# Recognising a Greasy Groove with Charged Edges: A Nanobody against a Polyketide Cyclase

The target is a polyketide cyclase from Actinomycetes, and the binder is a nanobody. The chosen site poses a mixed chemical problem. Two helical stretches present a hydrophobic surface, acidic residues and a lysine border it, and the chain's C-terminal tail offers exposed backbone. A binder must bury grease without leaving charge or hydrogen-bonding groups unsatisfied.

Target sequence: MWTTGTHVDASPDVVWQILTDLDLWPKWGPTVSRARLTAGPLELGARGTVTTPVGISVPFEITDFEPEHRWAWKVAGIPATAHGVSPQQSGCRVWMSSPVWAPAYLPVLAVAVHRIAEMAEHVNAG

Starting nanobody: EVQLVESGGGLVQAGGSLRLSCVASGITLSTHIMAWYRQPPGNERDWVATILRRIKNYADSVKGRFTVSRDNAKNTLYLQMNSLEPEDTATYYCWDRLSDIWGQGTLVTVSS

Structure prediction before any mutation:
Amino acid sequence: MWTTGTHVDASPDVVWQILTDLDLWPKWGPTVSRARLTAGPLELGARGTVTTPVGISVPFEITDFEPEHRWAWKVAGIPATAHGVSPQQSGCRVWMSSPVWAPAYLPVLAVAVHRIAEMAEHVNAG
Amino acid sequence: EVQLVESGGGLVQAGGSLRLSCVASGITLSTHIMAWYRQPPGNERDWVATILRRIKNYADSVKGRFTVSRDNAKNTLYLQMNSLEPEDTATYYCWDRLSDIWGQGTLVTVSS
Repeated sequence: MWTTGTHVDASPDVVWQILTDLDLWPKWGPTVSRARLTAGPLELGARGTVTTPVGISVPFEITDFEPEHRWAWKVAGIPATAHGVSPQQSGCRVWMSSPVWAPAYLPVLAVAVHRIAEMAEHVNAG
Repeated sequence: EVQLVESGGGLVQAGGSLRLSCVASGITLSTHIMAWYRQPPGNERDWVATILRRIKNYADSVKGRFTVSRDNAKNTLYLQMNSLEPEDTATYYCWDRLSDIWGQGTLVTVSS
């Protein structure tokens, strides 16, 4: 896995909520325009549909899920990215990983982690 | 055109409650970072509360007394103000971070 991440001056709980709210995925995920679960909450084995900005919809399945820590998925049956948050002495670190065979996706993930950090910090700041 | 219109302000006795509304047009609020600010007479604008989806944050001076919420069907942001104190007297504004648009404000006066 190729990993990128950034420090966030906000609670790891805020970052986790941003990572796991499918209605927010398009705000930080450059390749996502819409995401919907088939049923139930986001959890291990949850399935849904993700739509790209050009309107192509593909199925996904959550393949790893550790509450308050990380999740990973398959998209169209192919193992894809992982996403997580780690507490720090002050604030937290948001991180994302691409498969070893997809290192060129890392810049896309770098944009995503910076967008999440910005969102979390603006909610946390008064 | 993006517009935010606050309402629900008025005169209320200390210890009372009031609910402010902020109706948006030209944008859909459901995934925006939105905030309430207030400007006491003769003072600068102070942050009150921020909301992103279900994530809410409050100034220490209003925690436990004020609640921010959103009704996506009405495209409306709310501020429920309980246990009002005279120092809560201010013009209250809603703000959309993405567009940097402010409402015109609604005056809340809390009398002793």

Nanobody residues are numbered sequentially along the chain shown, not by an antibody scheme. At the start, binder Ile33, Leu52 and Ile55 cover the hydrophobic surface around target Ile18, Leu24 and Val123. Binder Arg53 forms salt bridges with target Asp21 and Asp23, binder Asn57 reaches the tail's backbone, and binder Arg97 meets target His122.

The structures and the effects on binding described here are all computed, sensible estimates at best, and none has been measured; whether any of these designs really binds is unknown.

## The hydrophobic centre

The first round tests p.Ile33Ser/p.Leu52Ile, in CDR1 and CDR2. This variant of the binder is predicted to engage the target much less strongly than the incumbent, which stays. Ile33 packs against target Met119 and Val123, and Leu52 against Ile18, Leu24 and Val123; neither replacement has a reliably placed side chain. Serine is small and polar, so lost hydrophobic burial may contribute, though the pair cannot be separated.

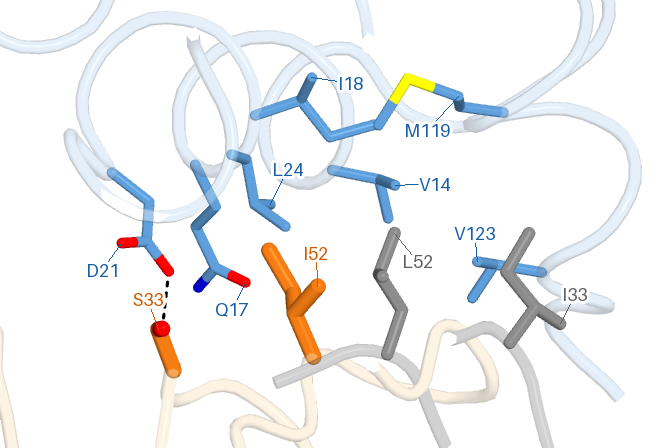
Close-up of p.Ile33Ser/p.Leu52Ile, with the old side chains gray, the new ones orange and target residues, including Leu24, Met119 and Val123, blue. Only one of the repeated predictions is pictured each time, with dashes for its possible hydrogen bonds; only those that persist from model to model count as bonds in the text.

## The CDR3 edge

The next round brings p.Arg97Tyr/p.Leu98Phe. The interaction made by this variant is predicted to gain much strength over the incumbent, and both substitutions are carried forward. Arg97 hydrogen-bonds to and packs on target His122; Tyr97 keeps the packing but hydrogen-bonds to Glu118 instead. Leu98 has no lasting contact, whereas Phe98 covers target Lys27 and Met119. Binder Trp95 also gains His122, while Thr31 loses Lys27. The added aromatic surface probably helps, with credit shared between the two.

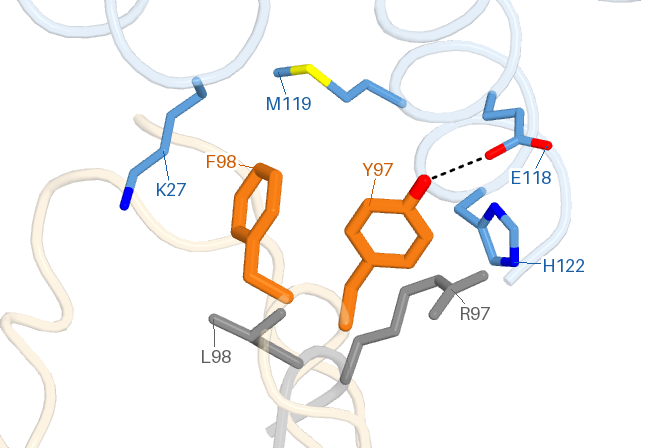
Close-up of p.Arg97Tyr/p.Leu98Phe beside target Lys27, Glu118, Met119 and His122.

## The tip of CDR1

This round makes p.Ser30Asn alone. The substitution is predicted to leave affinity for the target about as it is, and the incumbent remains. Neither serine nor asparagine makes a steady contact with the target, which is consistent with so small an effect.

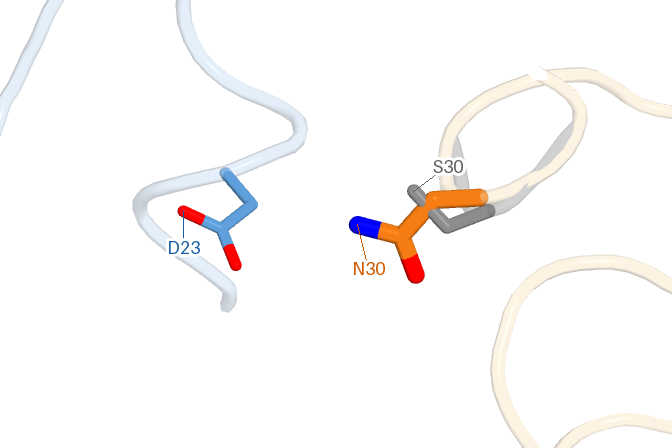
Close-up of p.Ser30Asn, with target Asp23 drawn.

## The CDR2 arm

Now CDR2 receives p.Arg53Lys/p.Asn57Val. If the binder undergoes this change, its complex with the target is expected to form far less readily, so the incumbent stays. Lys53 preserves the salt bridges with target Asp21 and Asp23 and the packing on Leu24. Val57 still packs on target Val123 and Asn124 but loses the side-chain hydrogen bonds to their backbone, and binder Thr31 leaves Leu24. The missing hydrogen bonds are a plausible cost, as valine's side chain cannot form them.

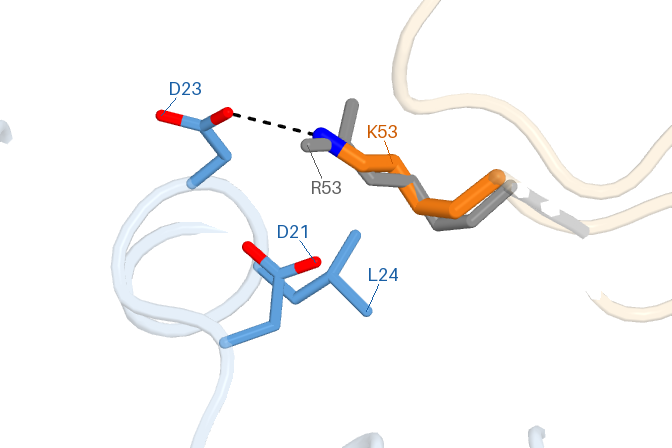
Close-up of p.Arg53Lys at target Asp21, Asp23 and Leu24.

The following round tries p.Asn57His by itself. This variant is predicted to engage the target less strongly than the incumbent, and is not kept. His57 retains the hydrogen bonds to the backbone of target Val123 and Asn124 and the packing on Asn124. The listed loss lies elsewhere, where binder Trp95 no longer touches His122. Local contacts therefore do not explain the result, though histidine's larger ring may fit less comfortably.

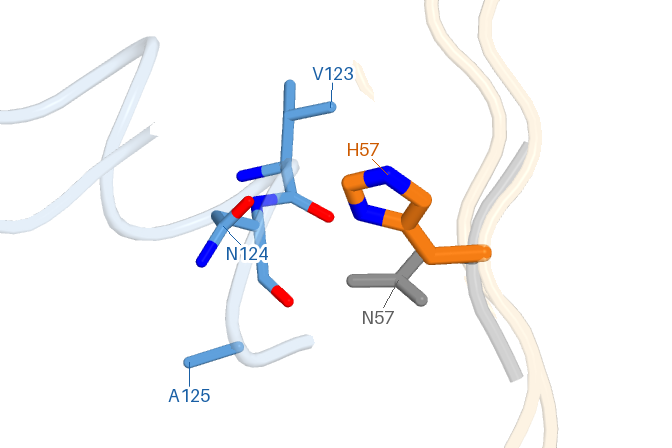
Close-up of p.Asn57His near target Val123, Asn124 and Ala125.

## CDR1 opposite the lysine

Attention returns to CDR1 with p.Ser30Asn/p.His32Ser. The interaction is predicted to gain strength over the incumbent, and both substitutions are carried forward. Asn30 again makes no steady contact, and Ser32 gives up the hydrogen bond that His32 makes to target Lys27. Since p.Ser30Asn alone changes little on this same background, the gain appears to depend on p.His32Ser, alone or in combination. The contacts do not show why; relief from placing a histidine, which can carry positive charge, beside a lysine is one possibility.

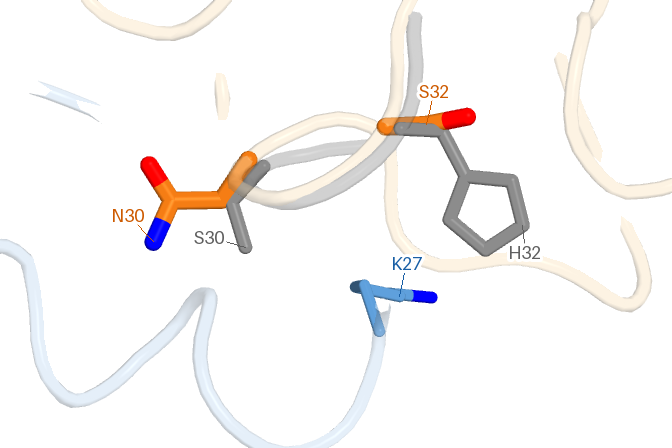
Close-up of p.Ser30Asn/p.His32Ser, with target Lys27 drawn.

## Across CDR2 and CDR3

Here p.Leu52Val/p.Tyr97Gly shortens one side chain and removes another. The pair is predicted to weaken affinity for the target severely, and the incumbent holds. Leu52 packs on target Ile18, Leu24 and Val123, and Tyr97 on His122; the positions of their replacements remain uncertain. Both changes reduce the surface available for packing, a likely reason for the loss.

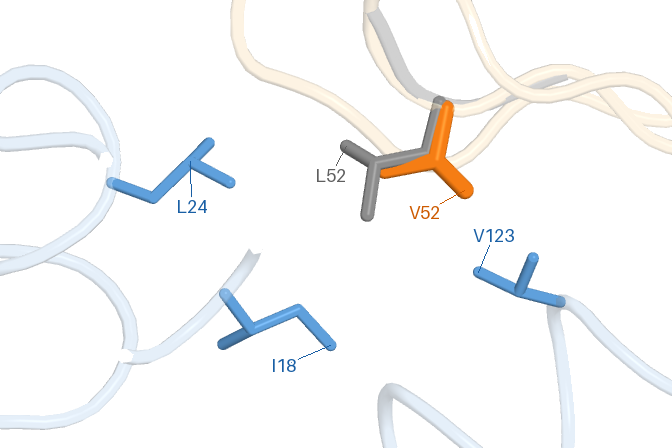
Close-up of p.Leu52Val laid onto the earlier design's pose, near target Ile18, Leu24 and Val123.

CDR2 then takes p.Arg53Ser/p.Asn57Asp. If the binder undergoes this pair of substitutions, its complex is expected to form far less readily, and neither is kept. Arg53 holds target Asp21 and Asp23 by salt bridges and packs on Leu24, while Asn57 hydrogen-bonds to the backbone of Val123. No dependable contacts can be assigned to Ser53 or Asp57. Serine has no positive charge to offer the two aspartates, which probably matters.

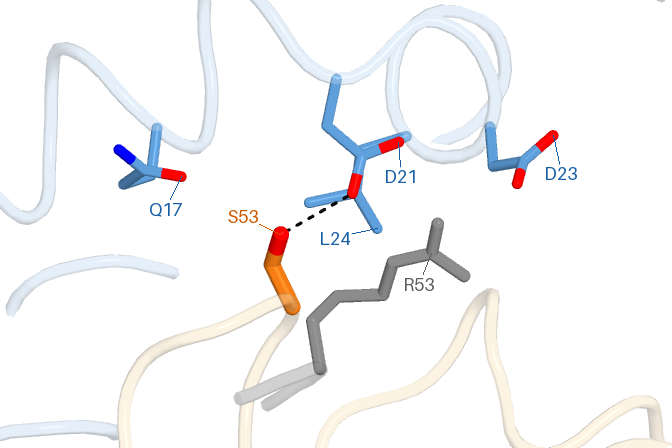
Close-up of p.Arg53Ser among target Gln17, Asp21, Asp23 and Leu24.

A single substitution follows, p.Ile55Leu. The variant is predicted to engage the target less strongly than the incumbent, which remains in place. Leu55 keeps target Gln17 and Val123 but loses Val14, although binder Asn57 gains a hydrogen bond to the backbone of Asn124. Leucine matches isoleucine in size but not in shape, so a poorer fit is a reasonable inference.

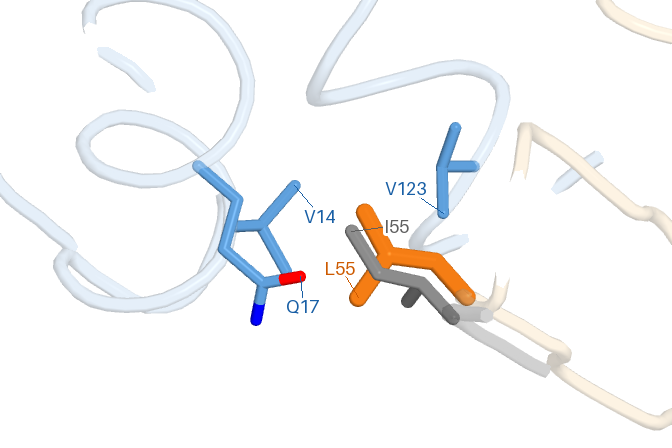
Close-up of p.Ile55Leu against target Val14, Gln17 and Val123.

## The CDR1 core

The same type of exchange, p.Ile33Leu, is made in CDR1. The interaction is predicted to gain strength over the incumbent, and Leu33 is carried forward. It keeps target Met119 and Val123 and adds His122. Elsewhere, binder Arg53 now packs on Asp21, and Asn57 hydrogen-bonds to the backbone of Asn124. The differently shaped side chain seems to cover more of the surface at this position.

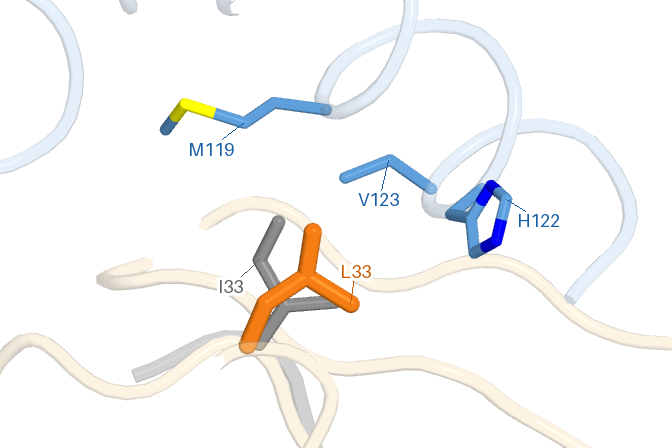
Close-up of p.Ile33Leu with target Met119, His122 and Val123.

## The acidic corner and its neighbours

This round combines p.Arg53His/p.Phe98Tyr. The pair is predicted to weaken affinity for the target greatly, leaving the incumbent unchanged. His53 hydrogen-bonds to target Asp21 and still packs on Asp21, Asp23 and Leu24, but the salt bridges disappear. Tyr98 keeps Lys27 and loses Met119. Binder Leu52, Asn57 and Tyr97 gain contacts, whereas Leu33, Tyr37 and Ile55 lose Val123, Gly126 and Val14 respectively. The weaker charge pairing may outweigh the gains.

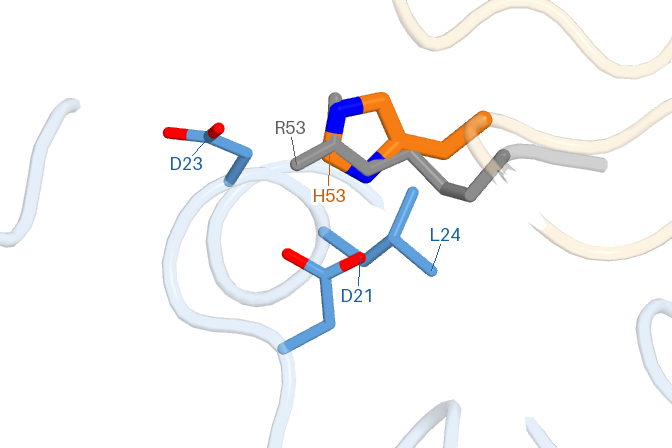
Close-up of p.Arg53His at target Asp21, Asp23 and Leu24.

Next come p.Leu33Arg/p.Arg53Phe. If the binder undergoes both, its complex is expected to form far less readily, and the incumbent stays. Leu33 packs on target Met119, His122 and Val123, and Arg53 pairs with the two aspartates; the new side chains cannot be placed with confidence. Charge enters a largely hydrophobic spot and leaves an acidic one, a mismatch that likely contributes.

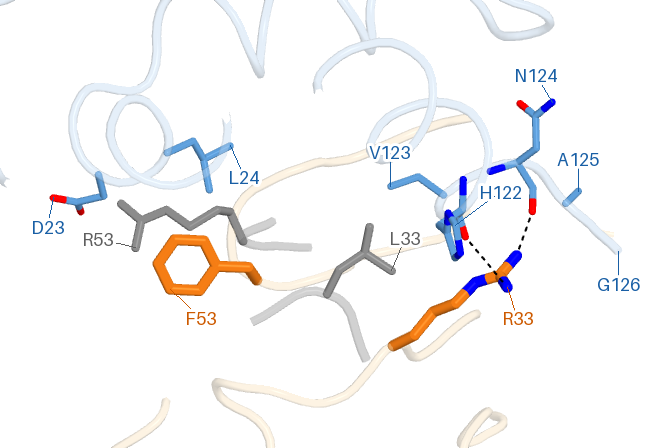
Close-up of p.Leu33Arg/p.Arg53Phe, with target Asp23, Leu24, His122 and Val123 among the residues drawn.

CDR1 then carries p.Thr31Ile/p.Leu33Tyr. This variant is predicted to engage the target much less strongly than the incumbent, so neither substitution is retained. Thr31 packs on target Asp23 and Leu24, and Leu33 on Met119, His122 and Val123. No trustworthy arrangement emerges for Ile31 or Tyr33. Both newcomers are bulkier, so crowding is possible.

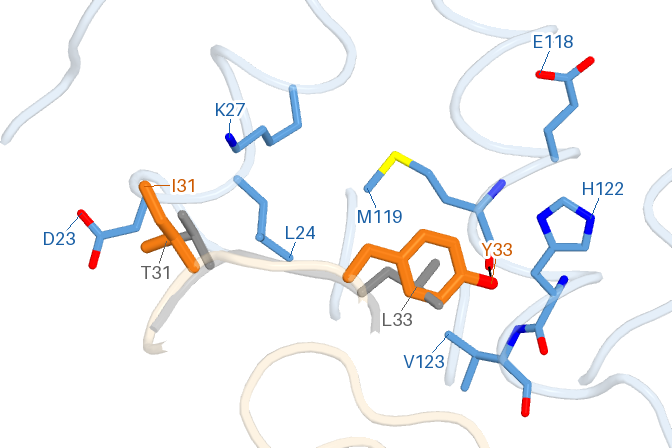
Close-up of p.Thr31Ile/p.Leu33Tyr near target Asp23, Leu24, Met119, His122 and Val123.

## CDR3 revisited

The pair p.Tyr97Ile/p.Phe98Trp alters the CDR3 edge. Its interaction is predicted to lose much strength against the incumbent, which is kept. Ile97 still packs on target His122, while Trp98 holds Met119 but drops Lys27. Binder Leu33 loses Met119, Tyr37 loses Gly126 and Trp95 loses His122. The larger tryptophan may disturb its surroundings, though Ile97 could share the blame.

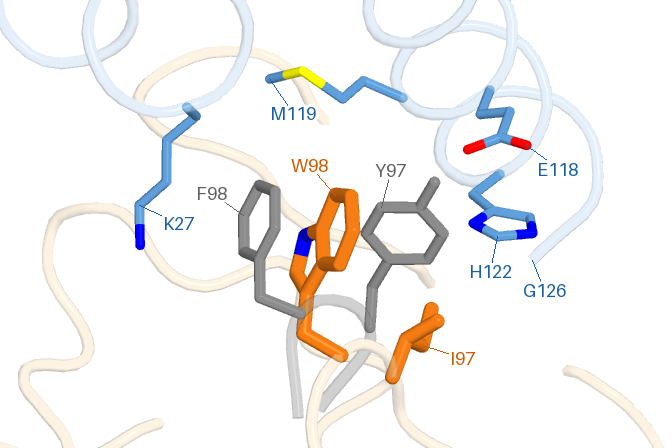
Close-up of p.Tyr97Ile/p.Phe98Trp with target Lys27, Glu118, Met119, His122 and Gly126.

Then p.Leu52Thr/p.Tyr97Asp changes CDR2 and CDR3 together. The pair is predicted to weaken affinity for the target sharply, and the incumbent stands. Leu52 has its contacts with target Ile18, Leu24 and Val123, and Tyr97 its packing on His122, but where Thr52 and Asp97 settle is unclear. Both replacements are more polar and poorer at hydrophobic packing, a probable cause.

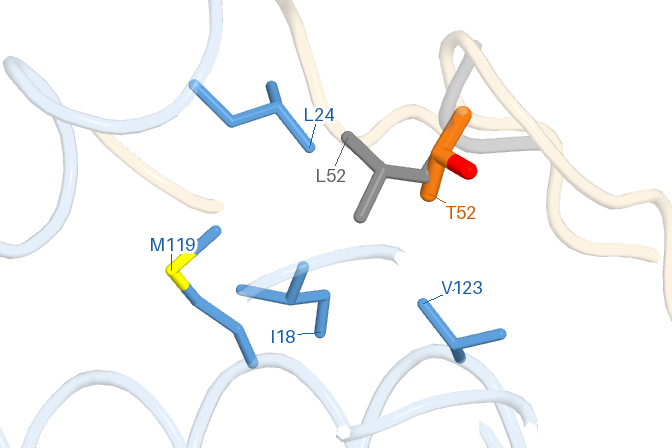
Close-up of p.Leu52Thr laid onto the earlier design's pose, near target Ile18, Leu24, Met119 and Val123.

Another round joins p.Thr28Asp/p.Tyr97Phe. If the binder undergoes these substitutions, its complex is expected to form about as readily, and the incumbent is retained. Position 28 makes no steady contact either way. Phe97 packs on target Glu118, Met119 and His122, while binder Asn57 loses its hydrogen bond to the backbone of Asn124. An aromatic ring without the hydroxyl appears sufficient here.

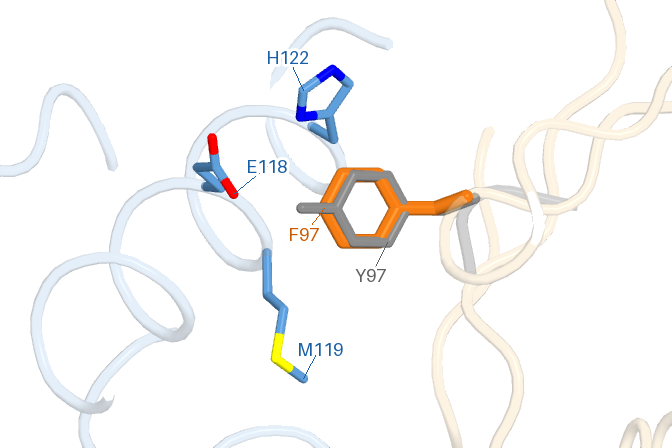
Close-up of p.Tyr97Phe beside target Glu118, Met119 and His122.

## The assembled interface

The best design overall is the one that gained Leu33, which also carries Asn30, Ser32, Tyr97 and Phe98. It is predicted to bind far more strongly than the starting nanobody.

Final nanobody: EVQLVESGGGLVQAGGSLRLSCVASGITLNTSLMAWYRQPPGNERDWVATILRRIKNYADSVKGRFTVSRDNAKNTLYLQMNSLEPEDTATYYCWDYFSDIWGQGTLVTVSS

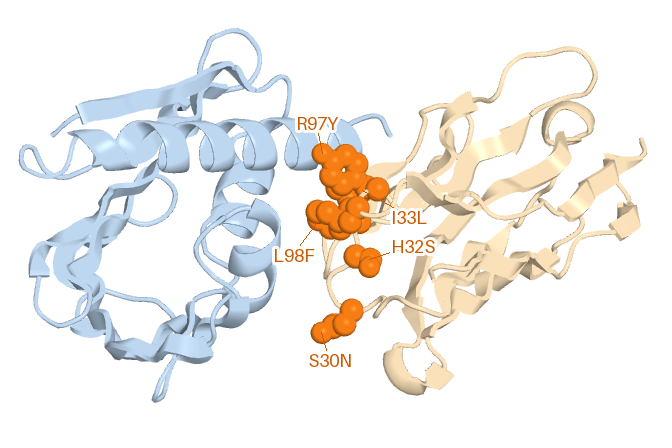
The whole final complex, with the target pale blue, the binder pale orange and the side chains that differ from the start shown as orange spheres.

## What this target wants from a binder

The predictions favor a hydrophobic core made by binder Leu33, Leu52 and Ile55. Position 33 prefers leucine to isoleucine, while position 55 prefers the reverse. Serine, arginine and tyrosine at 33, and isoleucine, valine and threonine at 52, appear only in losing pairs, so the case against each is suggestive.

Position 53 faces target Asp21 and Asp23 and seems best served by arginine. Lysine, serine, histidine and phenylalanine all accompany large predicted losses, but never alone. At position 57, asparagine suits the tail's backbone; histidine is worse by itself, and valine and aspartate fare badly in combination.

On the CDR3 edge, an aromatic residue at 97 and phenylalanine at 98 look favorable beside target His122, Met119 and Lys27. Glycine, aspartate or isoleucine at 97, and tyrosine or tryptophan at 98, are best avoided, again with the doubt that paired changes leave. Near Lys27, serine at 32 looks preferable to histidine, while position 30 by itself matters little.